Interviewer: This site on a bacterial nucleotidyltransferase domain-containing protein mixes greasy side chains with acids and arginines. How does a 93-residue minibinder cover the former while accommodating the charges?

The target: MTMLIQVDEHLATQEITPELLDYIVQKIVREINPQKIILFGSRARGDFRPDSDIDLFIVYDGEEPNRTVLRRLGHLLWGYPFGVDMIVNKPEQVRQNLEGRNPLYLYHIFQDGMVLYERR

The starting binder: MKKFKIDEEELKDFFDFLYDIASKSGASKAEVDNWAKWAVRIDAEDLDDEEDSEYFEYNLRIHLRYFLEDNGISEDDFDFDKAIELAKKARKQ

Backbone model:
Amino acid sequence: MTMLIQVDEHLATQEITPELLDYIVQKIVREINPQKIILFGSRARGDFRPDSDIDLFIVYDGEEPNRTVLRRLGHLLWGYPFGVDMIVNKPEQVRQNLEGRNPLYLYHIFQDGMVLYERR
Amino acid sequence: MKKFKIDEEELKDFFDFLYDIASKSGASKAEVDNWAKWAVRIDAEDLDDEEDSEYFEYNLRIHLRYFLEDNGISEDDFDFDKAIELAKKARKQ
Repeated sequence: MTMLIQVDEHLATQEITPELLDYIVQKIVREINPQKIILFGSRARGDFRPDSDIDLFIVYDGEEPNRTVLRRLGHLLWGYPFGVDMIVNKPEQVRQNLEGRNPLYLYHIFQDGMVLYERR
Repeated sequence: MKKFKIDEEELKDFFDFLYDIASKSGASKAEVDNWAKWAVRIDAEDLDDEEDSEYFEYNLRIHLRYFLEDNGISEDDFDFDKAIELAKKARKQ
């Protein structure tokens, strides 16, 4: 055996439960130590279909570029039976989008979203 | 925080493309233009290579899906590739 590709058996499911969401949250927290994770979209509103994606908004106050953080998280979470989409922002980007009244941020993320994790 | 600079005049084709479809749902040009400006803003430290292009497209597709939802537009009726092409055109200096 030259190398084993590690599959996370906890993610090998198409059933999106609160337990799966919590597991995903803890995996993200371990990897990047974010400030906040918000579930948004249909799963936060409660009008989702079984095959609807998990939409996550991640506030990251660390030093790495957001595109690098996204690639790391994608390596952990993409390719499983559920779909997950992630937006990574620095805290300053969050402020700018809210002050600019970006409708995605105002309504889908911060009004209708569900905070899954907040540091401290 | 660094921002990618976007020339709004270079985005006119992108703005017009979005408005042509969203106006059928009653959206005003000012509303569509404001949304489009925010949708293409990406924290861009080095946006000139292929990796940055893929990151931009990924984020823009998420923003476009919510734009379509807010305007009652089916994804089947929207040319994502064309929208992304127009948006990327404005990012090149």

Designer: Mostly with its third helix, where Tyr55, Tyr58, Ile62 and Tyr66 lie against the target among charged neighbors. Its second helix adds Trp35 and Trp38. All structures and outcomes here are computed, with no binder made or measured.

Interviewer: The first variant is E45Q+I62V. How does it fare?

Designer: Predicted affinity is lower. In a binder loop, Gln45 only grazes the target's Gln96. Val62 keeps isoleucine's contacts with target Asp85 and Ile87. Its smaller side chain may fit less snugly, but neither mutation is isolated.

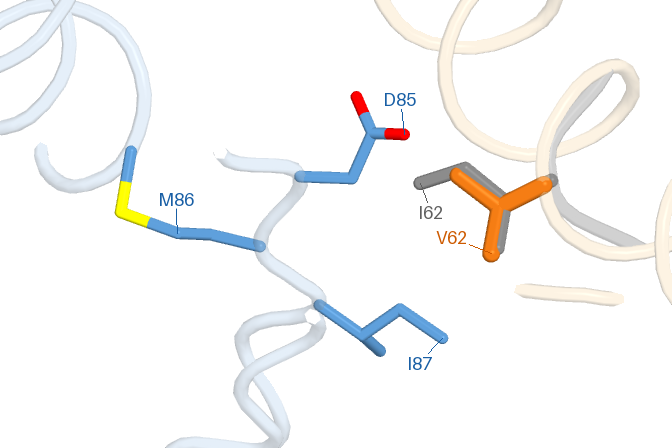
I62V beside target Asp85, Met86 and Ile87, with the old side chain gray, the new one orange and target residues blue. Only one of the repeated predictions is pictured each time, with dashes for its possible hydrogen bonds; the text counts only contacts that most of the models share.

Interviewer: What about D43S+Y66K?

Designer: It is predicted to be strongly deleterious. Loop residue 43 lets go of target Gln93. Lys66 forms a salt bridge with target Asp55 but loses tyrosine's contacts with Gly41 and His108. A charge may be poorly suited to this partly greasy patch.

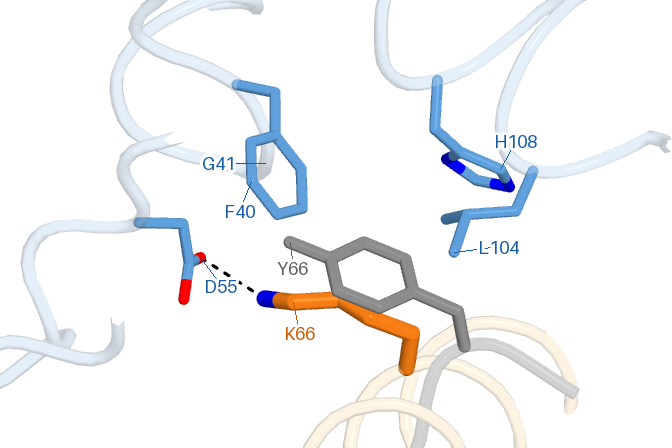
Y66K with target Phe40, Asp55 and His108.

Interviewer: And D46Y+I62R?

Designer: That pair is computed to be highly unfavorable. The binder's loop gains contact with target Pro65 through Tyr46. Arg62 pairs with target Asp55 and Asp85 but leaves Ile87, and binder Tyr58 loses its hydrogen bond to Asp85. The salt bridges may not repay the lost hydrophobic contact.

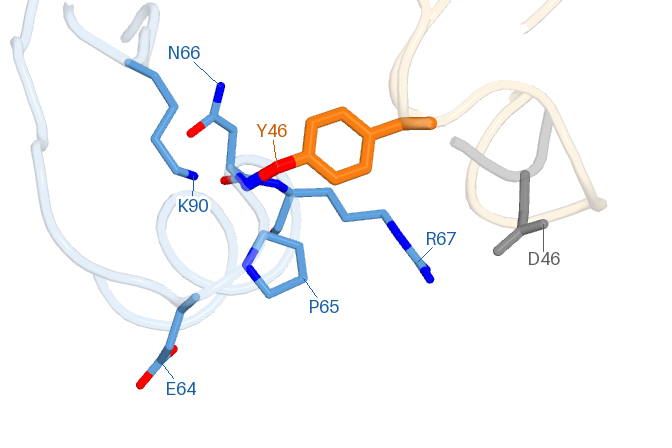
D46Y near target Pro65 and Arg67, with the old binder overlaid on the new pose.

Interviewer: What does E45D+Y66F do?

Designer: Predicted affinity is higher, so it becomes the current lead. Binder Asp45 now touches target Pro65. Phe66 retains the ring's contacts with target Phe40, Gly41, Leu104 and His108. Hydrogen bonds from binder position 66 to Asp55 and from Tyr58 to Asp85 disappear, suggesting that both are dispensable.

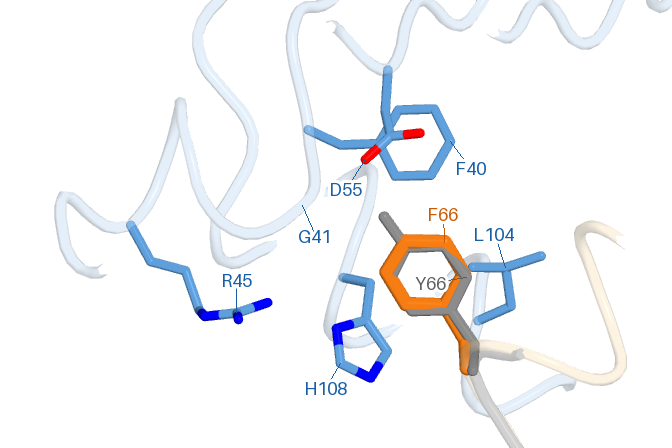
Y66F among target Phe40, Gly41, Asp55, Leu104 and His108.

Interviewer: How does W38N+D43H compare with that lead?

Designer: It is predicted to be neutral. Asn38 exchanges tryptophan's contacts with target Asn97 and Gly100 for Asn102 and Pro103. His43 still touches target Gln93, without the hydrogen bond. The new contacts may offset the losses.

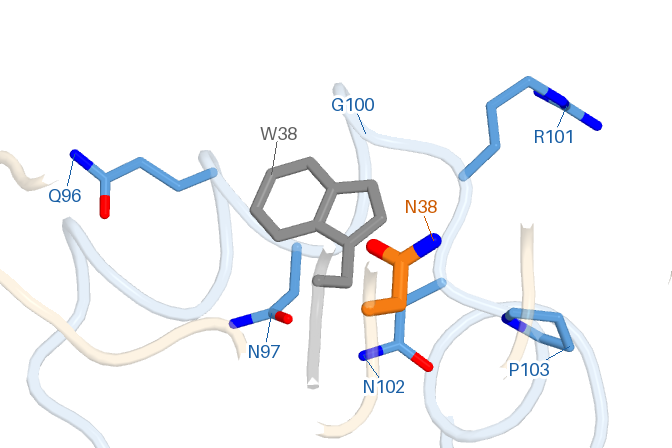
W38N near target Gly100, Asn102 and Pro103.

Interviewer: And E51D+F66V?

Designer: Predicted affinity hardly moves. The shorter Asp51, on the third helix, drops a salt bridge to target Arg67. Val66 holds target Leu104 and His108 but misses Phe40 and Gly41. The contacts don't explain why these losses cost so little.

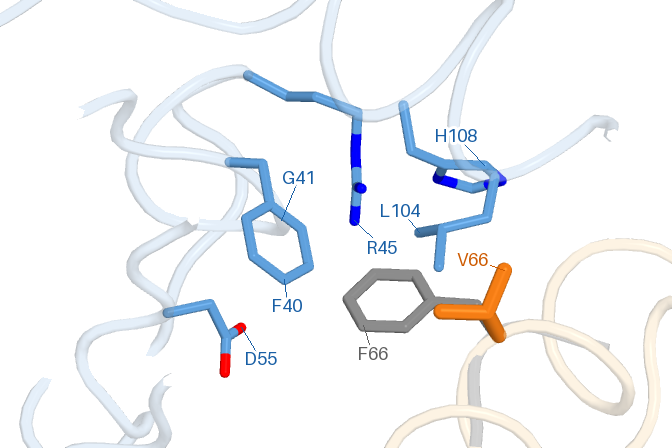
F66V with target Phe40, Leu104 and His108.

Interviewer: What happens with W38L+F66L?

Designer: The computed effect is neutral. Leu38 meets target Asn102 in place of Asn97 and Gly100. Leu66 still covers target Phe40, Leu104 and His108, so an aliphatic side chain seems able to do much of the ring's job.

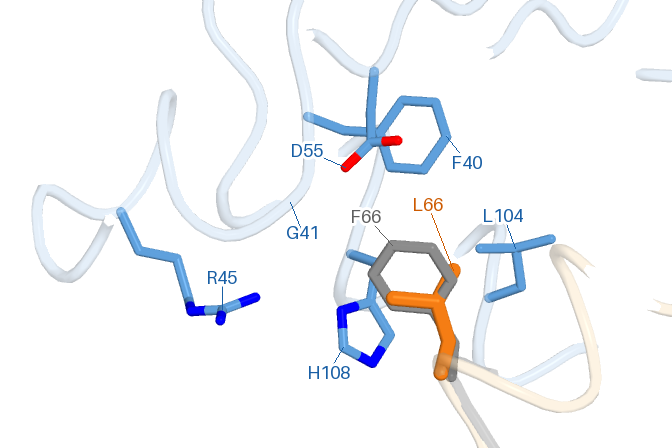
F66L with target Phe40, Leu104 and His108.

Interviewer: Next is D43L+F66Y.

Designer: This is predicted to be deleterious. Leu43 cannot keep aspartate's hydrogen bond to target Gln93. Binder Tyr66 and Tyr58 regain theirs to target Asp55 and Asp85, but that appears insufficient. Either mutation could be responsible.

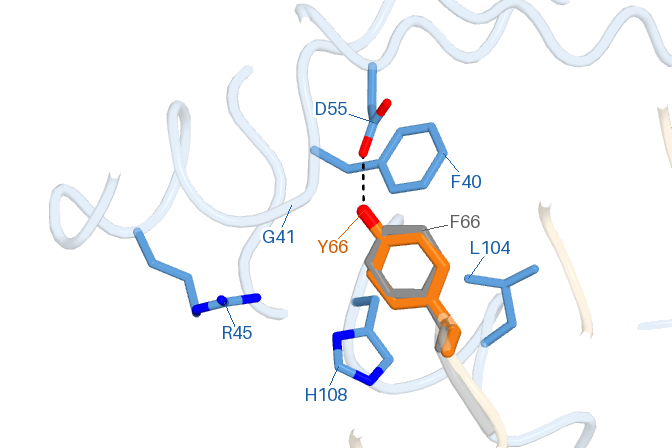
F66Y with target Phe40, Asp55 and His108.

Interviewer: What of R65E+D70E, both on the third helix?

Designer: Predicted affinity is about the same. Glu65 replaces salt bridges to target Asp55 and Asp85 with a like charge near Asp85, which would normally hurt. Possibly there is compensation: Glu70 keeps the hydrogen bond to target His108 and nestles against it, as does binder Trp35.

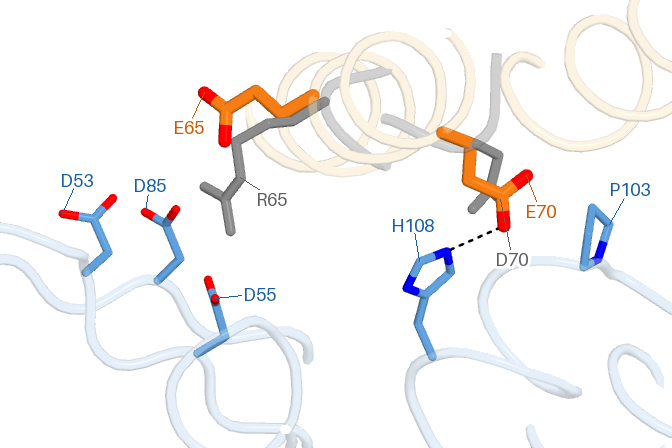
R65E+D70E near target Asp55, Asp85 and His108.

Interviewer: And D43L+I62V?

Designer: Predicted affinity is much lower. Leu43 again loses target Gln93, although binder Asp46 picks up a hydrogen bond to it. Val62 keeps the same partners with less bulk. Both mutations have appeared in other unfavorable pairs, so their costs may add.

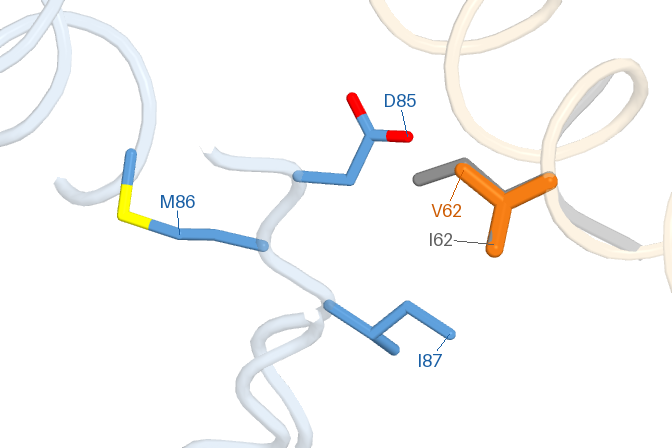
I62V beside target Asp85, Met86 and Ile87.

Interviewer: How does I62L+H63E+F66H fare?

Designer: It is computed to be very unfavorable. Leu62 and Glu63 retain their target partners, while His66 loses target Gly41, too little change to explain the drop. Altered shape at position 62 and extra polarity beside target Leu104 are plausible causes.

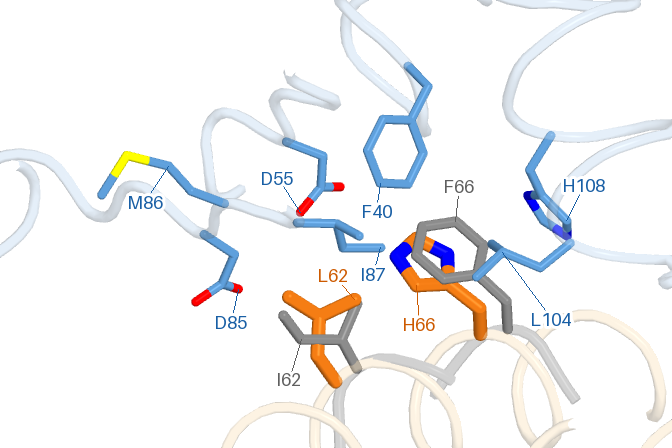
F66H and I62L with target Phe40, Asp85, Ile87 and Leu104.

Interviewer: What about N34H+S53A?

Designer: The pair is predicted to be beneficial and becomes the current lead. On the second helix, Asn34 only brushed target Arg101, whereas His34 hydrogen-bonds to the backbone of Gly100 and Arg101. Ala53 has no lasting target contact but may stabilize the third helix, so credit is uncertain.

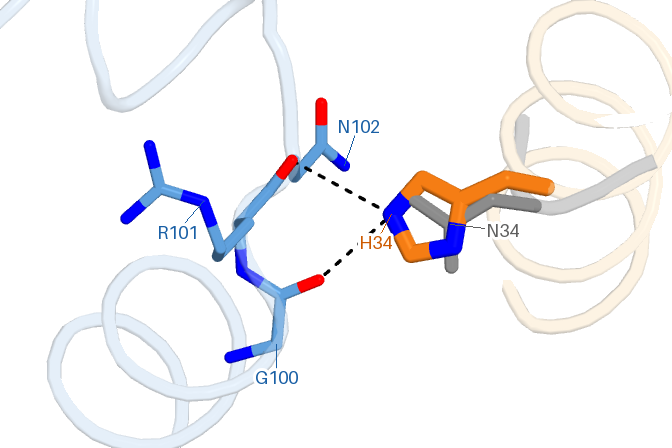
N34H beside target Gly100, Arg101 and Asn102.

Interviewer: And W38S+D43H on that background?

Designer: Predicted affinity falls. Ser38 touches target Asn102 but gives up Gln96, Asn97 and Gly100. His43 loses aspartate's hydrogen bonds to target Asn66 and Gln93. Histidine stayed against Gln93 in the earlier neutral variant, so its detachment here may matter.

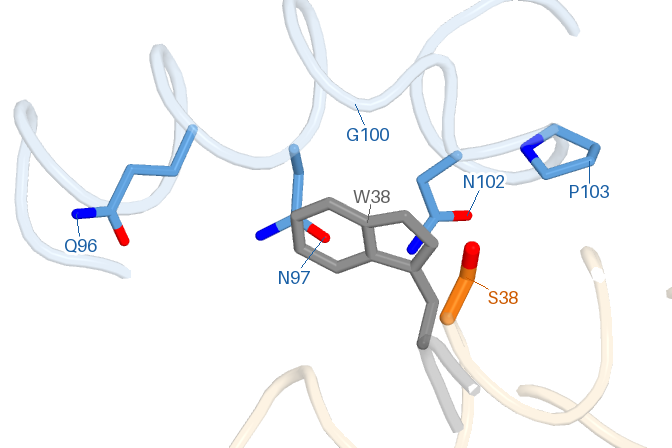
W38S near target Gln96, Asn97, Gly100 and Asn102.

Interviewer: What does Y55H+E69K do?

Designer: It is predicted to be neutral. His55 preserves tyrosine's contacts with target Asn66, Arg67 and Leu70. Lys69 trades a salt bridge with target Arg45 for a like-charge encounter, but now pairs with target Asp47, which glutamate would repel. Those effects may cancel.

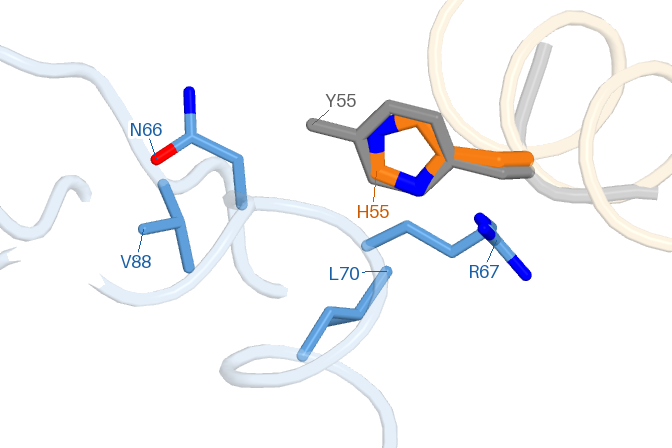
Y55H with target Asn66, Arg67 and Leu70.

Interviewer: And Y55H+F66I?

Designer: That combination is computed to be unfavorable. His55 again keeps its partners, while Ile66 loses target Phe40 and Gly41. Valine lost the same contacts in a neutral variant, so this alone doesn't explain the outcome.

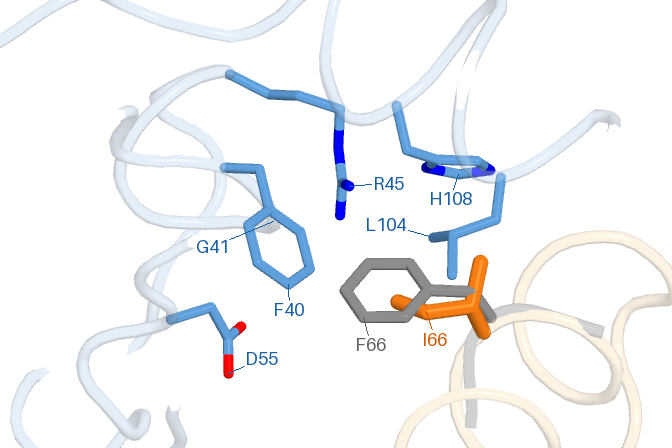
F66I with target Phe40, Gly41, Leu104 and His108.

Interviewer: How about F4Y+W38A+A39M?

Designer: Predicted affinity is higher, making this the current lead. Binder Tyr4 and Met39 make no persistent target contact. Ala38 touches target Asn102 instead of Gln96, Asn97 and Gly100. Binder His34 swaps its backbone hydrogen bonds for packing against Arg101, Trp35 reaches Leu104, and Tyr58 again bonds to Asp85. The second helix may settle differently, though no mutation can take sole credit.

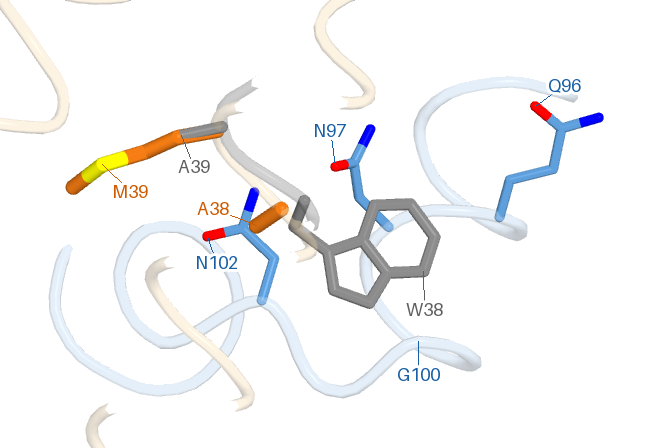
W38A+A39M near target Gln96, Asn97, Gly100 and Asn102.

Interviewer: Which design is best overall?

Designer: That last variant, which carries E45D+Y66F, N34H+S53A and F4Y+W38A+A39M. Its predicted affinity is far higher than the starting binder's, and its interface is modelled with confidence.

Its sequence: MKKYKIDEEELKDFFDFLYDIASKSGASKAEVDHWAKAMVRIDADDLDDEEDAEYFEYNLRIHLRFFLEDNGISEDDFDFDKAIELAKKARKQ

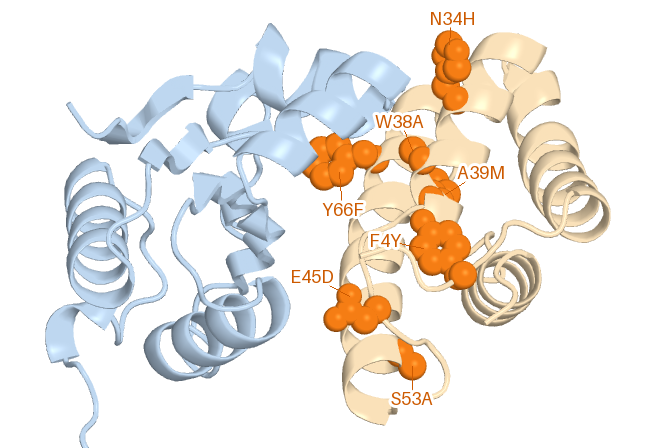
The final complex, with the target pale blue, the binder pale orange and side chains that differ from the start as orange spheres.

Interviewer: So what does this target want from a binder?

Designer: The predictions favor a largely hydrophobic face on the third helix. Binder Ile62 sits against target Ile87 and Asp85, and every variant replacing it fares worse, though always with other mutations. Phe66 covers target Phe40, Leu104 and His108, with leucine or valine tolerated in some combinations. Tyr55 and Tyr58 lie over target Leu70, but Tyr58 is never varied.

Around that face, the predictions favor Asp43 hydrogen-bonding to target Gln93, and His34 and Trp35 against the target's stretch from Arg101 to Leu104. Binder position 38 need not be large, and the charges at 65 and 69 appear negotiable.

They disfavor variants that detach binder position 43 from Gln93, put lysine or histidine at 66, or trade hydrophobic contact at 62 for salt bridges.